# Interface substitutions in an antibody Fv against a Macrococcus XRE family regulator

A lysine in a short loop between helices marked the binding site on the target, an XRE family transcriptional regulator from Macrococcus. The helix preceding it displayed valines among charged side chains.

Target sequence: MKKERYVKLRVALEERGIKHKEVADLIDVTVGTFSQKINRNKSNFTIDEAAAIAKHLNVTIDELFSD

Starting heavy (HC) and light (LC) variable domains: VH: QVQLVQSGAEVKKPGSSVKVSCKASGGSISEGQVSWVRQAPGQGLEWMGWIFLSFGLENYAQKFQGRVIITADESSNTAYMELNSLKSEDTAVYYCAKRWFDDDDDDDDDDSPWYEIWGQGTMVTVSS VL: DIVLTQTPLSLPVSLGDQASISCRSSQSLLLSNGNTLLHWYLQKPGQSPKLLIYKASNRASGVPDRFSGSGSGTDFTLKISRVEAEDLGVYFCSQTYPPDKITFGAGTKLELK

Co-folded model of the target and the binder:
């Protein structure tokens, strides 16, 4: 079974008009690596990366990364 | 060009339900966001909720929480808004509005205007 | 809830006039990335709303350049440099500032004197 994408994160970015590159730069990864992580495509965010994203969006980790 | 065509006008009794459809053509209902907005006669616009179908997420205005259900059917390329427990103050024109963007996560360079595409509206009249 | 206050509620004009419509938000609509989530719509009688301006200053596709939007934070202005007959109707500002509630101003009716 394919792991669930981080759809809440994707929606939070779309609601704010935030580009994927802005977040990729924030956590010091390439846009391609960010894409793999947000889709759970054999990659995931570290806890520090998730915390940085949540802080940047002024929301909790649970609001973005929990099912 | 994406277009939205809504179902016809309805007359309902208090306490009943209405389900308004919003069919997309020229694009997929599942790409981007569909929002529902209503306008009572002589009044302003009131947001009811939205759906991101490809992400399986919806959000409702607190006023309508528990009474409104927003769904979509990708096979018929149609979004729906169902409003339950109708009251006379629910008499309004109901609009679907769409914000299109590419749901692929590899590229988000294109600007995505807020609610550029609107259906023609559906008049729902609630009277005893 | 974010309240949007439009002024004036009615704006009588002659064709060819410049028109200016204000929208004030009860809180800032500016995000940390510089996006300002304030939009302008025109609704003509018997029609659905039509997007004119999104994110305070971006003109939607097919909208004439006589329409311009400005402002950030809480104070926003829509300007029409030379009013034409097809510009008559009700103008709404709207905000989509997350997390949730979308709200609209009460509208400004642009009408002939």
């Amino acid at each position: 079974m394919k792991k669930e994408r981080y759809v809440k994160l994707r929606v939070a970015l779309e609601e704010r008009g935030i580009k994927h590159k802005e977040v990729a730069d924030l956590i010091d990864v390439t846009v391609g690596t960010f894409s793999q992580k947000i889709n759970r495509n054999k990659s995931n965010f570290t806890i520090d990366e998730a915390a940085a994203i949540a802080k940047h969006l002024n929301v909790t980790i649970d609001e973005l990364f929990s099912d | 060009q994406v277009q939205l065509v809504q179902s016809g006008a309805e007359v309902k009794k208090p306490g009943s339900s209405v389900k308004v459809s919003c069919k997309a053509s020229g694009g997929s209902i599942s790409e981007g966001q569909v929002s529902w907005v209503r306008q009572a006669p002589g009044q302003g616009l009131e947001w009811m909720g939205w759906i991101f179908l490809s992400f399986g997420l919806e959000n409702y205005a607190q006023k309508f929480q528990g009474r409104v259900i927003i769904t979509a059917d990708e096979s018929s390329n149609t979004a729906y808004m169902e409003l339950n427990s109708l009251k006379s103050e629910d008499t309004a024109v109901y609009y679907c509005a769409k914000r299109w963007f590419d749901d692929d996560d590899d590229d988000d360079d294109d600007d995505s205007p807020w609610y550029e595409i609107w259906g023609q509206g559906t008049m729902v009249t609630v009277s005893s | 809830d974010i309240v949007l206050t439009q002024t004036p509620l009615s704006l009588p004009v002659s064709l060819g006039d410049q028109a200016s419509i204000s929208c004030r938000s009860s809180q800032s609509l500016l995000l940390s990335n510089g996006n300002t989530l304030l939009h302008w719509y025109l609704q003509k009688p018997g029609q659905s709303p039509k997007l004119l301006i999104y994110k305070a200053s971006n003109r939607a596709s097919g909208v004439p350049d006589r329409f311009s939007g400005s402002g950030s934070g809480t104070d926003f202005t829509l300007k029409i440099s030379r009013v034409e007959a097809e510009d008559l109707g009700v103008y709404f500002c709207s905000q989509t500032y997350p997390p949730d509630k979308i709200t609209f101003g009460a509208g400004t009716k642009l009408e002939l004197k």

All structures and changes in binding were computed predictions, and none was confirmed by measurement. Numbering is sequential along each chain, and residues without an HC or LC label belong to the target. Each design was made from, and compared with, the best one so far, called the template.

In the starting model, HC CDR2 lay against Val7, Arg10 and Val11, while the aspartate-rich HC CDR3 reached Arg10, Glu14, Lys19 and Ser35. The LC met the stretch from Glu15 to Glu22.

## The Val11 helix and its surroundings

HC Phe55Tyr + HC Asp103Asn was expected to strengthen the complex. In CDR2, the tyrosine kept the phenylalanine's packing on Val7, Arg10 and Val11, exchanged Arg5 for Glu4, and added packing and a hydrogen bond to Glu14. In CDR3, the aspartate's backbone bond to Arg10 gave way to asparagine bonds with Glu14 and the His20 backbone. Both new side chains can donate hydrogen bonds to a carboxylate, which may explain the gain, although the pose also shifted. Both were carried forward.

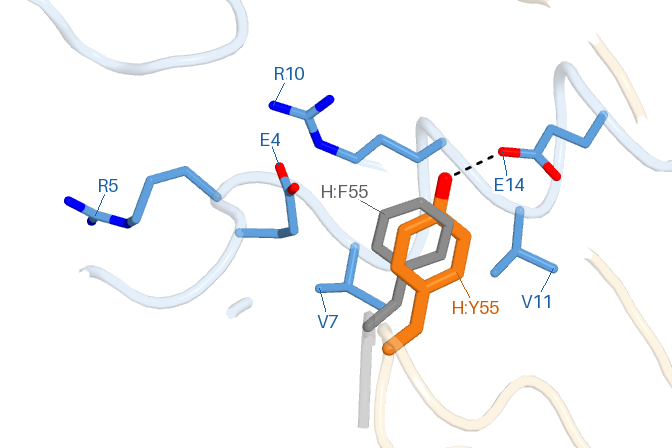
HC Phe55Tyr beside Val7, Arg10, Val11 and Glu14, with the old side chain gray, the new one orange and target residues blue. Each close-up shows one of several predicted models, with close polar atoms joined by dashes; the description keeps to bonds found in a majority of the models.

The HC Tyr55Phe + LC Leu31Val variant was predicted to bind far less tightly than the template. It could not be placed reliably on the target. The substitutions removed the hydroxyl suited to Glu14 and shortened an LC CDR1 side chain that had rested on Arg16.

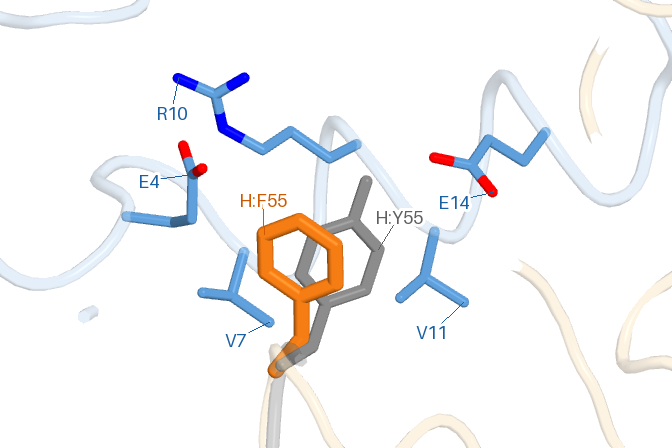
HC Tyr55Phe with Arg10, Val11 and Glu14.

The modelled interaction of HC Tyr55Ser + HC Asp104Glu + LC Ser32Pro + LC Leu37Val lost much of the template's strength. No dependable pose emerged. Serine retained a hydroxyl but lacked the ring's reach, while proline may have disrupted the hydrogen bond from LC Ser32 to the His56 backbone.

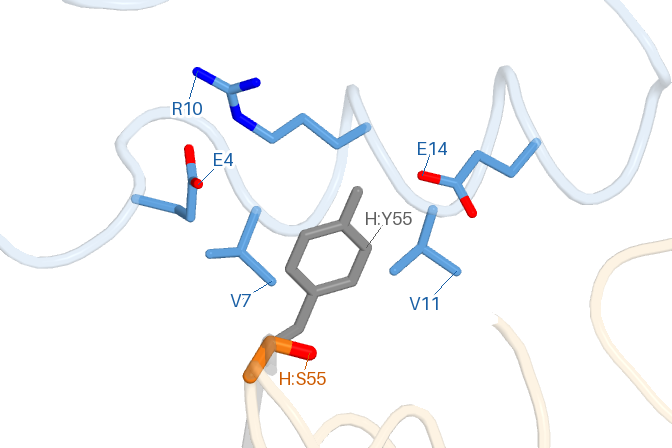
HC Tyr55Ser with Val7, Val11 and Glu14.

## HC CDR3 and the Lys19 loop

HC Asp108Thr + HC Ser112Pro was expected to strengthen the complex. The aspartate had made no lasting contact, whereas threonine hydrogen-bonded to Lys19 through both backbone and side chain. Proline packed against the same lysine, which serine had only grazed, and may also have stiffened the loop. CDR2 gained packing on Val11 and Glu15, although some other CDR3 contacts were lost. This design became the template.

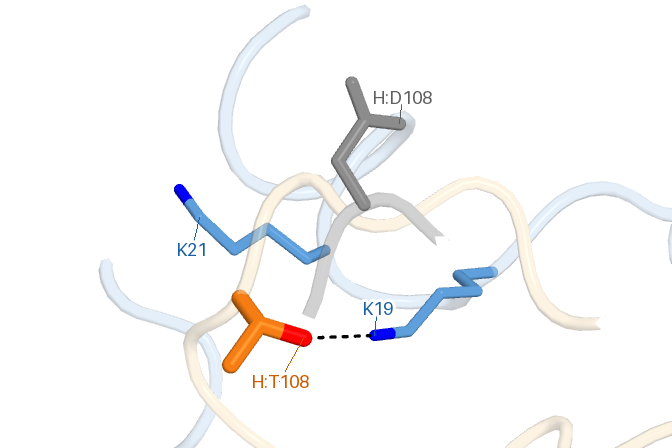
HC Asp108Thr with Lys19 and Lys21.

The HC Glu58Thr + HC Phe101Arg variant was predicted to bind far less tightly. HC position 58 made no steady contact in either form. The phenylalanine had covered Glu14, Gly17 and Ile18, but arginine only brushed Glu14, and CDR3 salt bridges to Lys19 and Lys21 disappeared. A flat ring probably suited this surface better than a flexible cation.

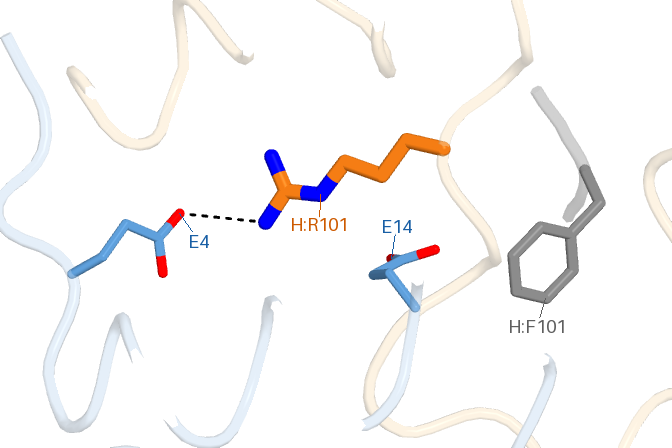
HC Phe101Arg with Glu4 and Glu14.

## HC CDR2 and the charged flank of the site

The computed interaction of HC Tyr55Arg + HC Asp106Glu fell far below the template's strength. The pose was uncertain. Arginine could in principle pair with Glu14, but would also sit near Arg10 and the valines. Glutamate kept the charge with which HC Asp106 had bridged to Lys19, but altered its reach.

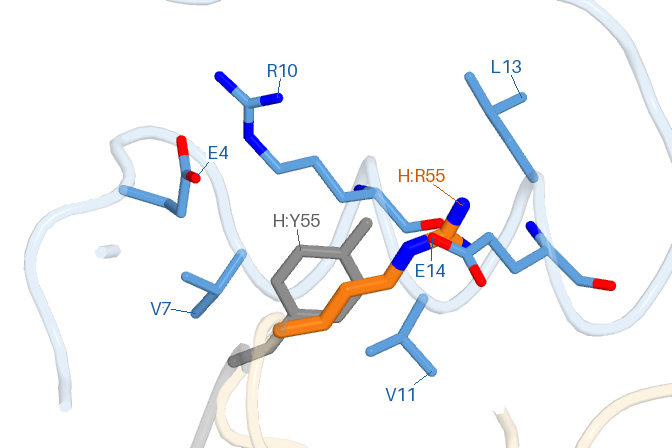
HC Tyr55Arg with Arg10, Val11 and Glu14.

HC Phe52Val + HC Tyr55Lys + HC Gly56Arg + LC Asn33Gln was expected to weaken the complex greatly. Without a reliable pose, the cause could only be inferred. CDR2 had given up the rings lying over Val11 and Glu14, and the LC amide that had bonded to Glu22 was lengthened.

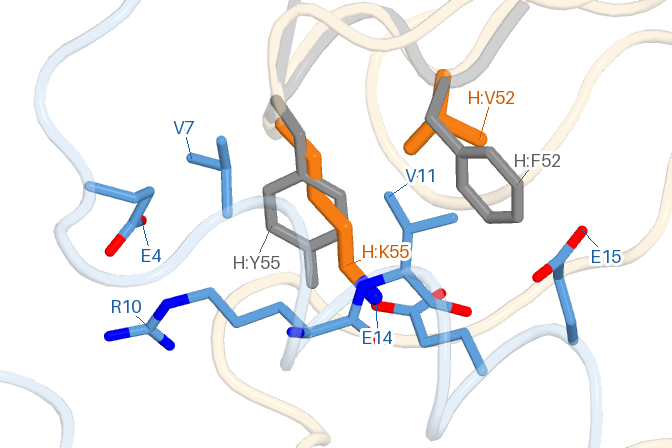
HC Tyr55Lys and HC Phe52Val with Val11, Glu14 and Glu15.

The HC Tyr55Gly + HC Asp106Tyr variant was predicted to bind much less tightly. Its placement was unresolved. Glycine left no side chain to cover the helix, and the CDR3 tyrosine had no charge to pair with Lys19.

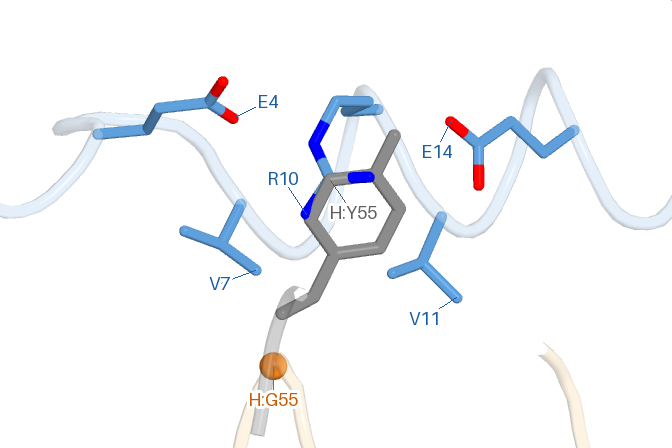
HC Tyr55Gly with Val7, Arg10, Val11 and Glu14.

The modelled interaction of HC Tyr55Leu + LC Ser32Thr lost considerable strength against the template. Leucine still touched Val7, Arg10 and Val11 but missed Glu4 and Glu14, suggesting that hydrophobic packing alone could not replace tyrosine. Threonine kept the bond to the His56 backbone without the serine's packing, and the salt bridge from HC Asp107 to Lys21 was lost.

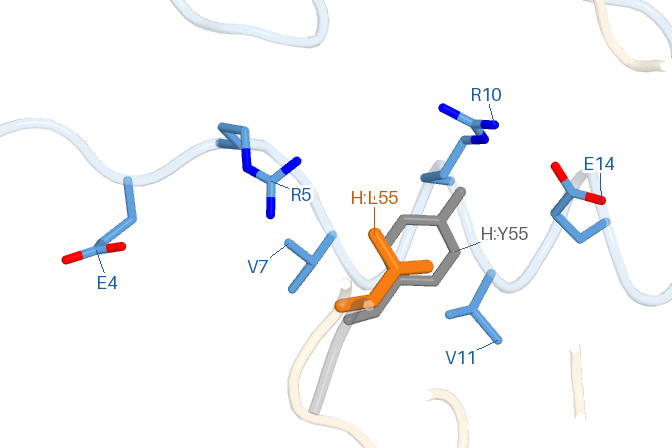
HC Tyr55Leu with Val7, Arg10, Val11 and Glu14.

HC Leu53Val + HC Asp105Glu + HC Pro112Val + LC Asn33Asp was expected to weaken the complex sharply. In a shifted pose, HC Glu105 lacked the aspartate's hydrogen bonds to His20 and Ser35, and HC Val112 lacked the proline's contact with Lys19. In LC CDR1, a hydrogen bond to Glu22 was replaced by a close, probably repulsive, approach of negative charges.

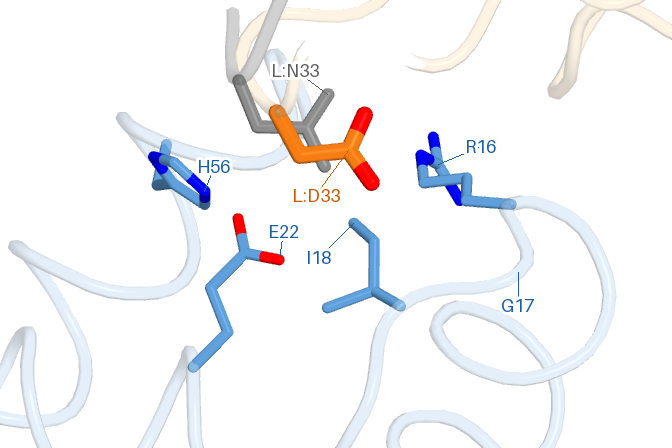
LC Asn33Asp with Ile18 and Glu22.

The HC Tyr55Phe + HC Asp107Gly variant was predicted to bind less tightly than the template. Phenylalanine preserved most of the ring packing but could not hydrogen-bond to Glu14, while glycine removed a CDR3 salt bridge to Lys21. Either polar loss could have contributed.

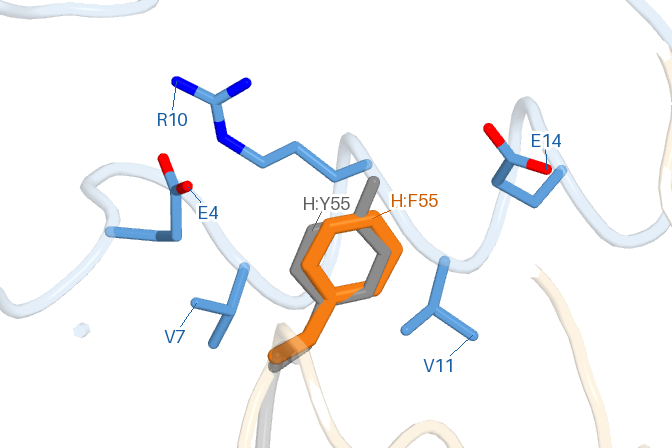
HC Tyr55Phe with Glu4, Val11 and Glu14.

The computed interaction of HC Tyr55His + HC Asn103Arg was far weaker than the template's. No trustworthy pose was obtained. Histidine offered the valines a smaller, more polar ring, and arginine may have been too bulky where asparagine had bonded to the His20 backbone.

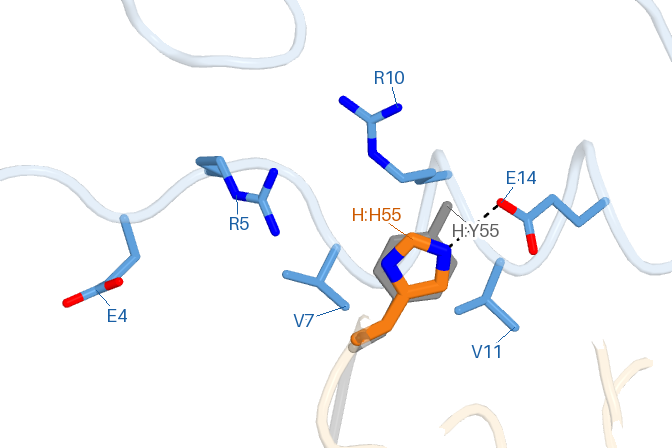
HC Tyr55His with Val7, Val11 and Glu14.

HC Phe52Lys + HC Gly56Asp + HC Asp107Met + HC Asp110Tyr was expected to weaken the complex severely. The new contacts could not be established. The design put a charge where a ring had covered Val11, Glu14 and Glu15, and removed acidic groups near Lys19 and Lys21, plausibly harming both patches.

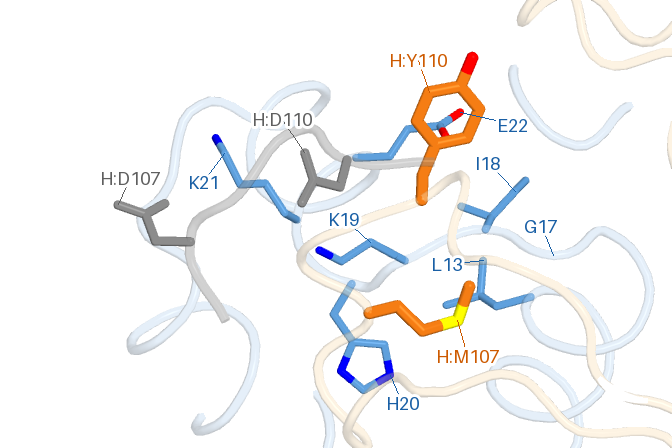
HC Asp107Met and HC Asp110Tyr with Lys19 and Lys21.

The HC Tyr55Phe + HC Leu57Phe variant was predicted to bind less tightly. HC position 55 lost its hydrogen bond to Glu14 and its packing on Glu4 and Val7. The neighbouring new ring kept the leucine's contacts with Val7 and Val11 but missed Lys8, so added aromatic bulk apparently did not compensate.

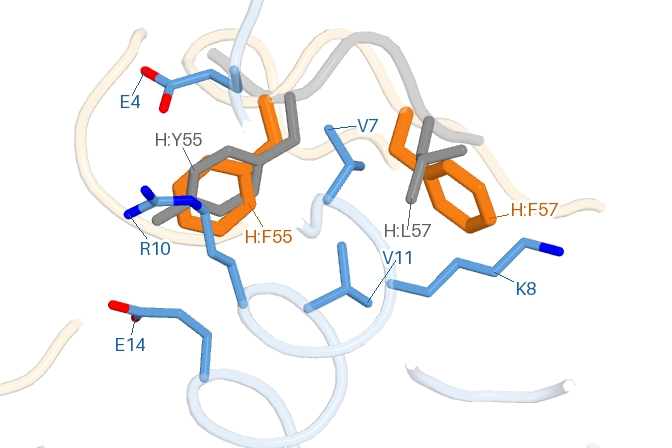
HC Tyr55Phe and HC Leu57Phe with Val7, Lys8, Val11 and Glu14.

The modelled interaction of HC Gly32Asp + HC Ser54Thr + HC Tyr55Met + HC Asp104Glu lost much of its strength. The binding geometry remained undefined. Methionine supplied neither ring nor hydroxyl, and the new CDR1 aspartate may have been repelled by Glu14. The other replaced residues had made only glancing contacts.

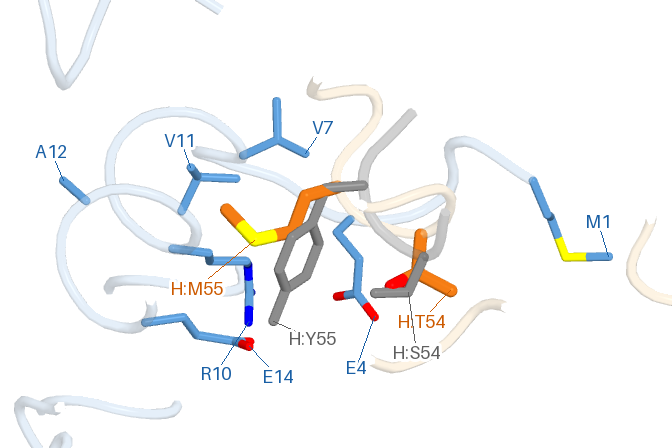
HC Tyr55Met and HC Ser54Thr with Glu4, Val11 and Glu14.

## Around Glu15 and Arg16

LC Asn35Asp + LC Thr96Asn + LC Asp100Tyr + LC Lys101Ser was expected to strengthen the complex. In LC CDR3, threonine had only skimmed Glu15, whereas the longer asparagine hydrogen-bonded to its backbone. The other substituted positions made no steady contact before or after. LC Lys55 gained bonds to the Arg16 and Gly17 backbone, while HC Asp105 lost its bond to His20 and HC Asp107 its salt bridge to Lys21. Exposed carbonyls at a helix end readily accept hydrogen bonds, a plausible source of the gain, but no substitution was isolated. All were carried forward.

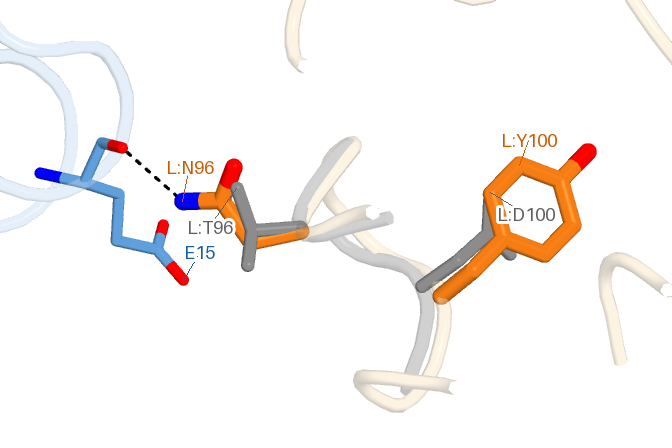
LC Thr96Asn and LC Asp100Tyr with Glu15.

The HC Tyr55Asn + HC Leu57Ile + HC Asn103Asp + LC Leu37Gly variant was predicted to bind far less tightly than this template. It yielded no credible pose. It lacked both the ring on the Val11 helix and the LC CDR1 leucine that had rested on Arg16, and it restored a negative charge beside His20.

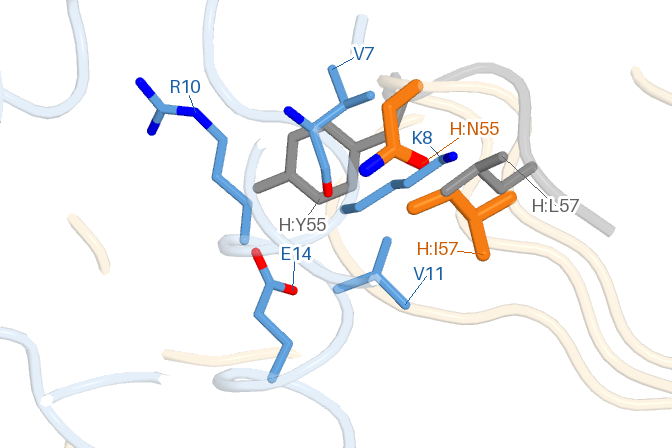
HC Tyr55Asn and HC Leu57Ile with Val7, Lys8, Val11 and Glu14.

## The whole interface

The best design combined HC Phe55Tyr + HC Asp103Asn + HC Asp108Thr + HC Ser112Pro with LC Asn35Asp + LC Thr96Asn + LC Asp100Tyr + LC Lys101Ser. It was predicted to bind far more tightly than the starting Fv, and its interface was modelled with confidence.

Final sequences: VH: QVQLVQSGAEVKKPGSSVKVSCKASGGSISEGQVSWVRQAPGQGLEWMGWIFLSYGLENYAQKFQGRVIITADESSNTAYMELNSLKSEDTAVYYCAKRWFDNDDDDTDDDPPWYEIWGQGTMVTVSS VL: DIVLTQTPLSLPVSLGDQASISCRSSQSLLLSNGDTLLHWYLQKPGQSPKLLIYKASNRASGVPDRFSGSGSGTDFTLKISRVEAEDLGVYFCSQNYPPYSITFGAGTKLELK

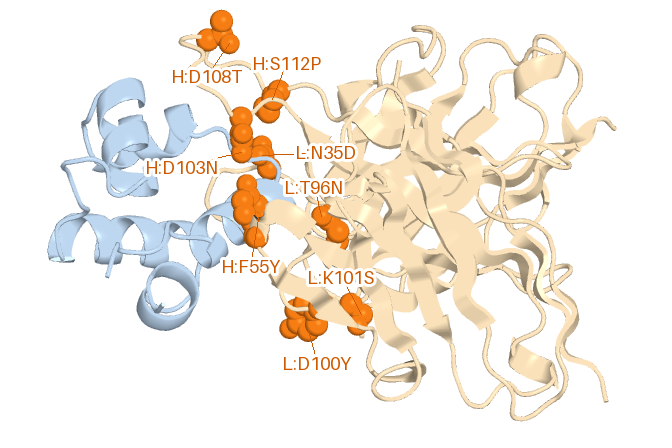
The final complex, with the target pale blue, the binder pale orange and side chains that differ from the start as orange spheres.

On the Val11 helix, the predictions favored tyrosine at HC position 55, flanked by HC Phe52 and HC Leu57, probably because it both covered the valines and bonded to Glu14. Every design that replaced it fared worse, although each also carried other substitutions.

Around the loop, they favored a ring at HC 101 over Gly17 and Ile18, a neutral amide at HC 103 beside His20, and HC Thr108 and HC Pro112 against Lys19, with CDR3 aspartates pairing with Lys19 and Lys21. From the LC, they favored leucines against Arg16 and hydrogen-bond donors: LC Asn33 for Glu22, and LC Asn96 and LC Lys55 for the backbone from Glu15 to Gly17.

The predictions disfavored designs that exchanged interface rings for small, aliphatic or charged side chains, trimmed the leucines near Arg16, or placed a carboxylate beside Glu22.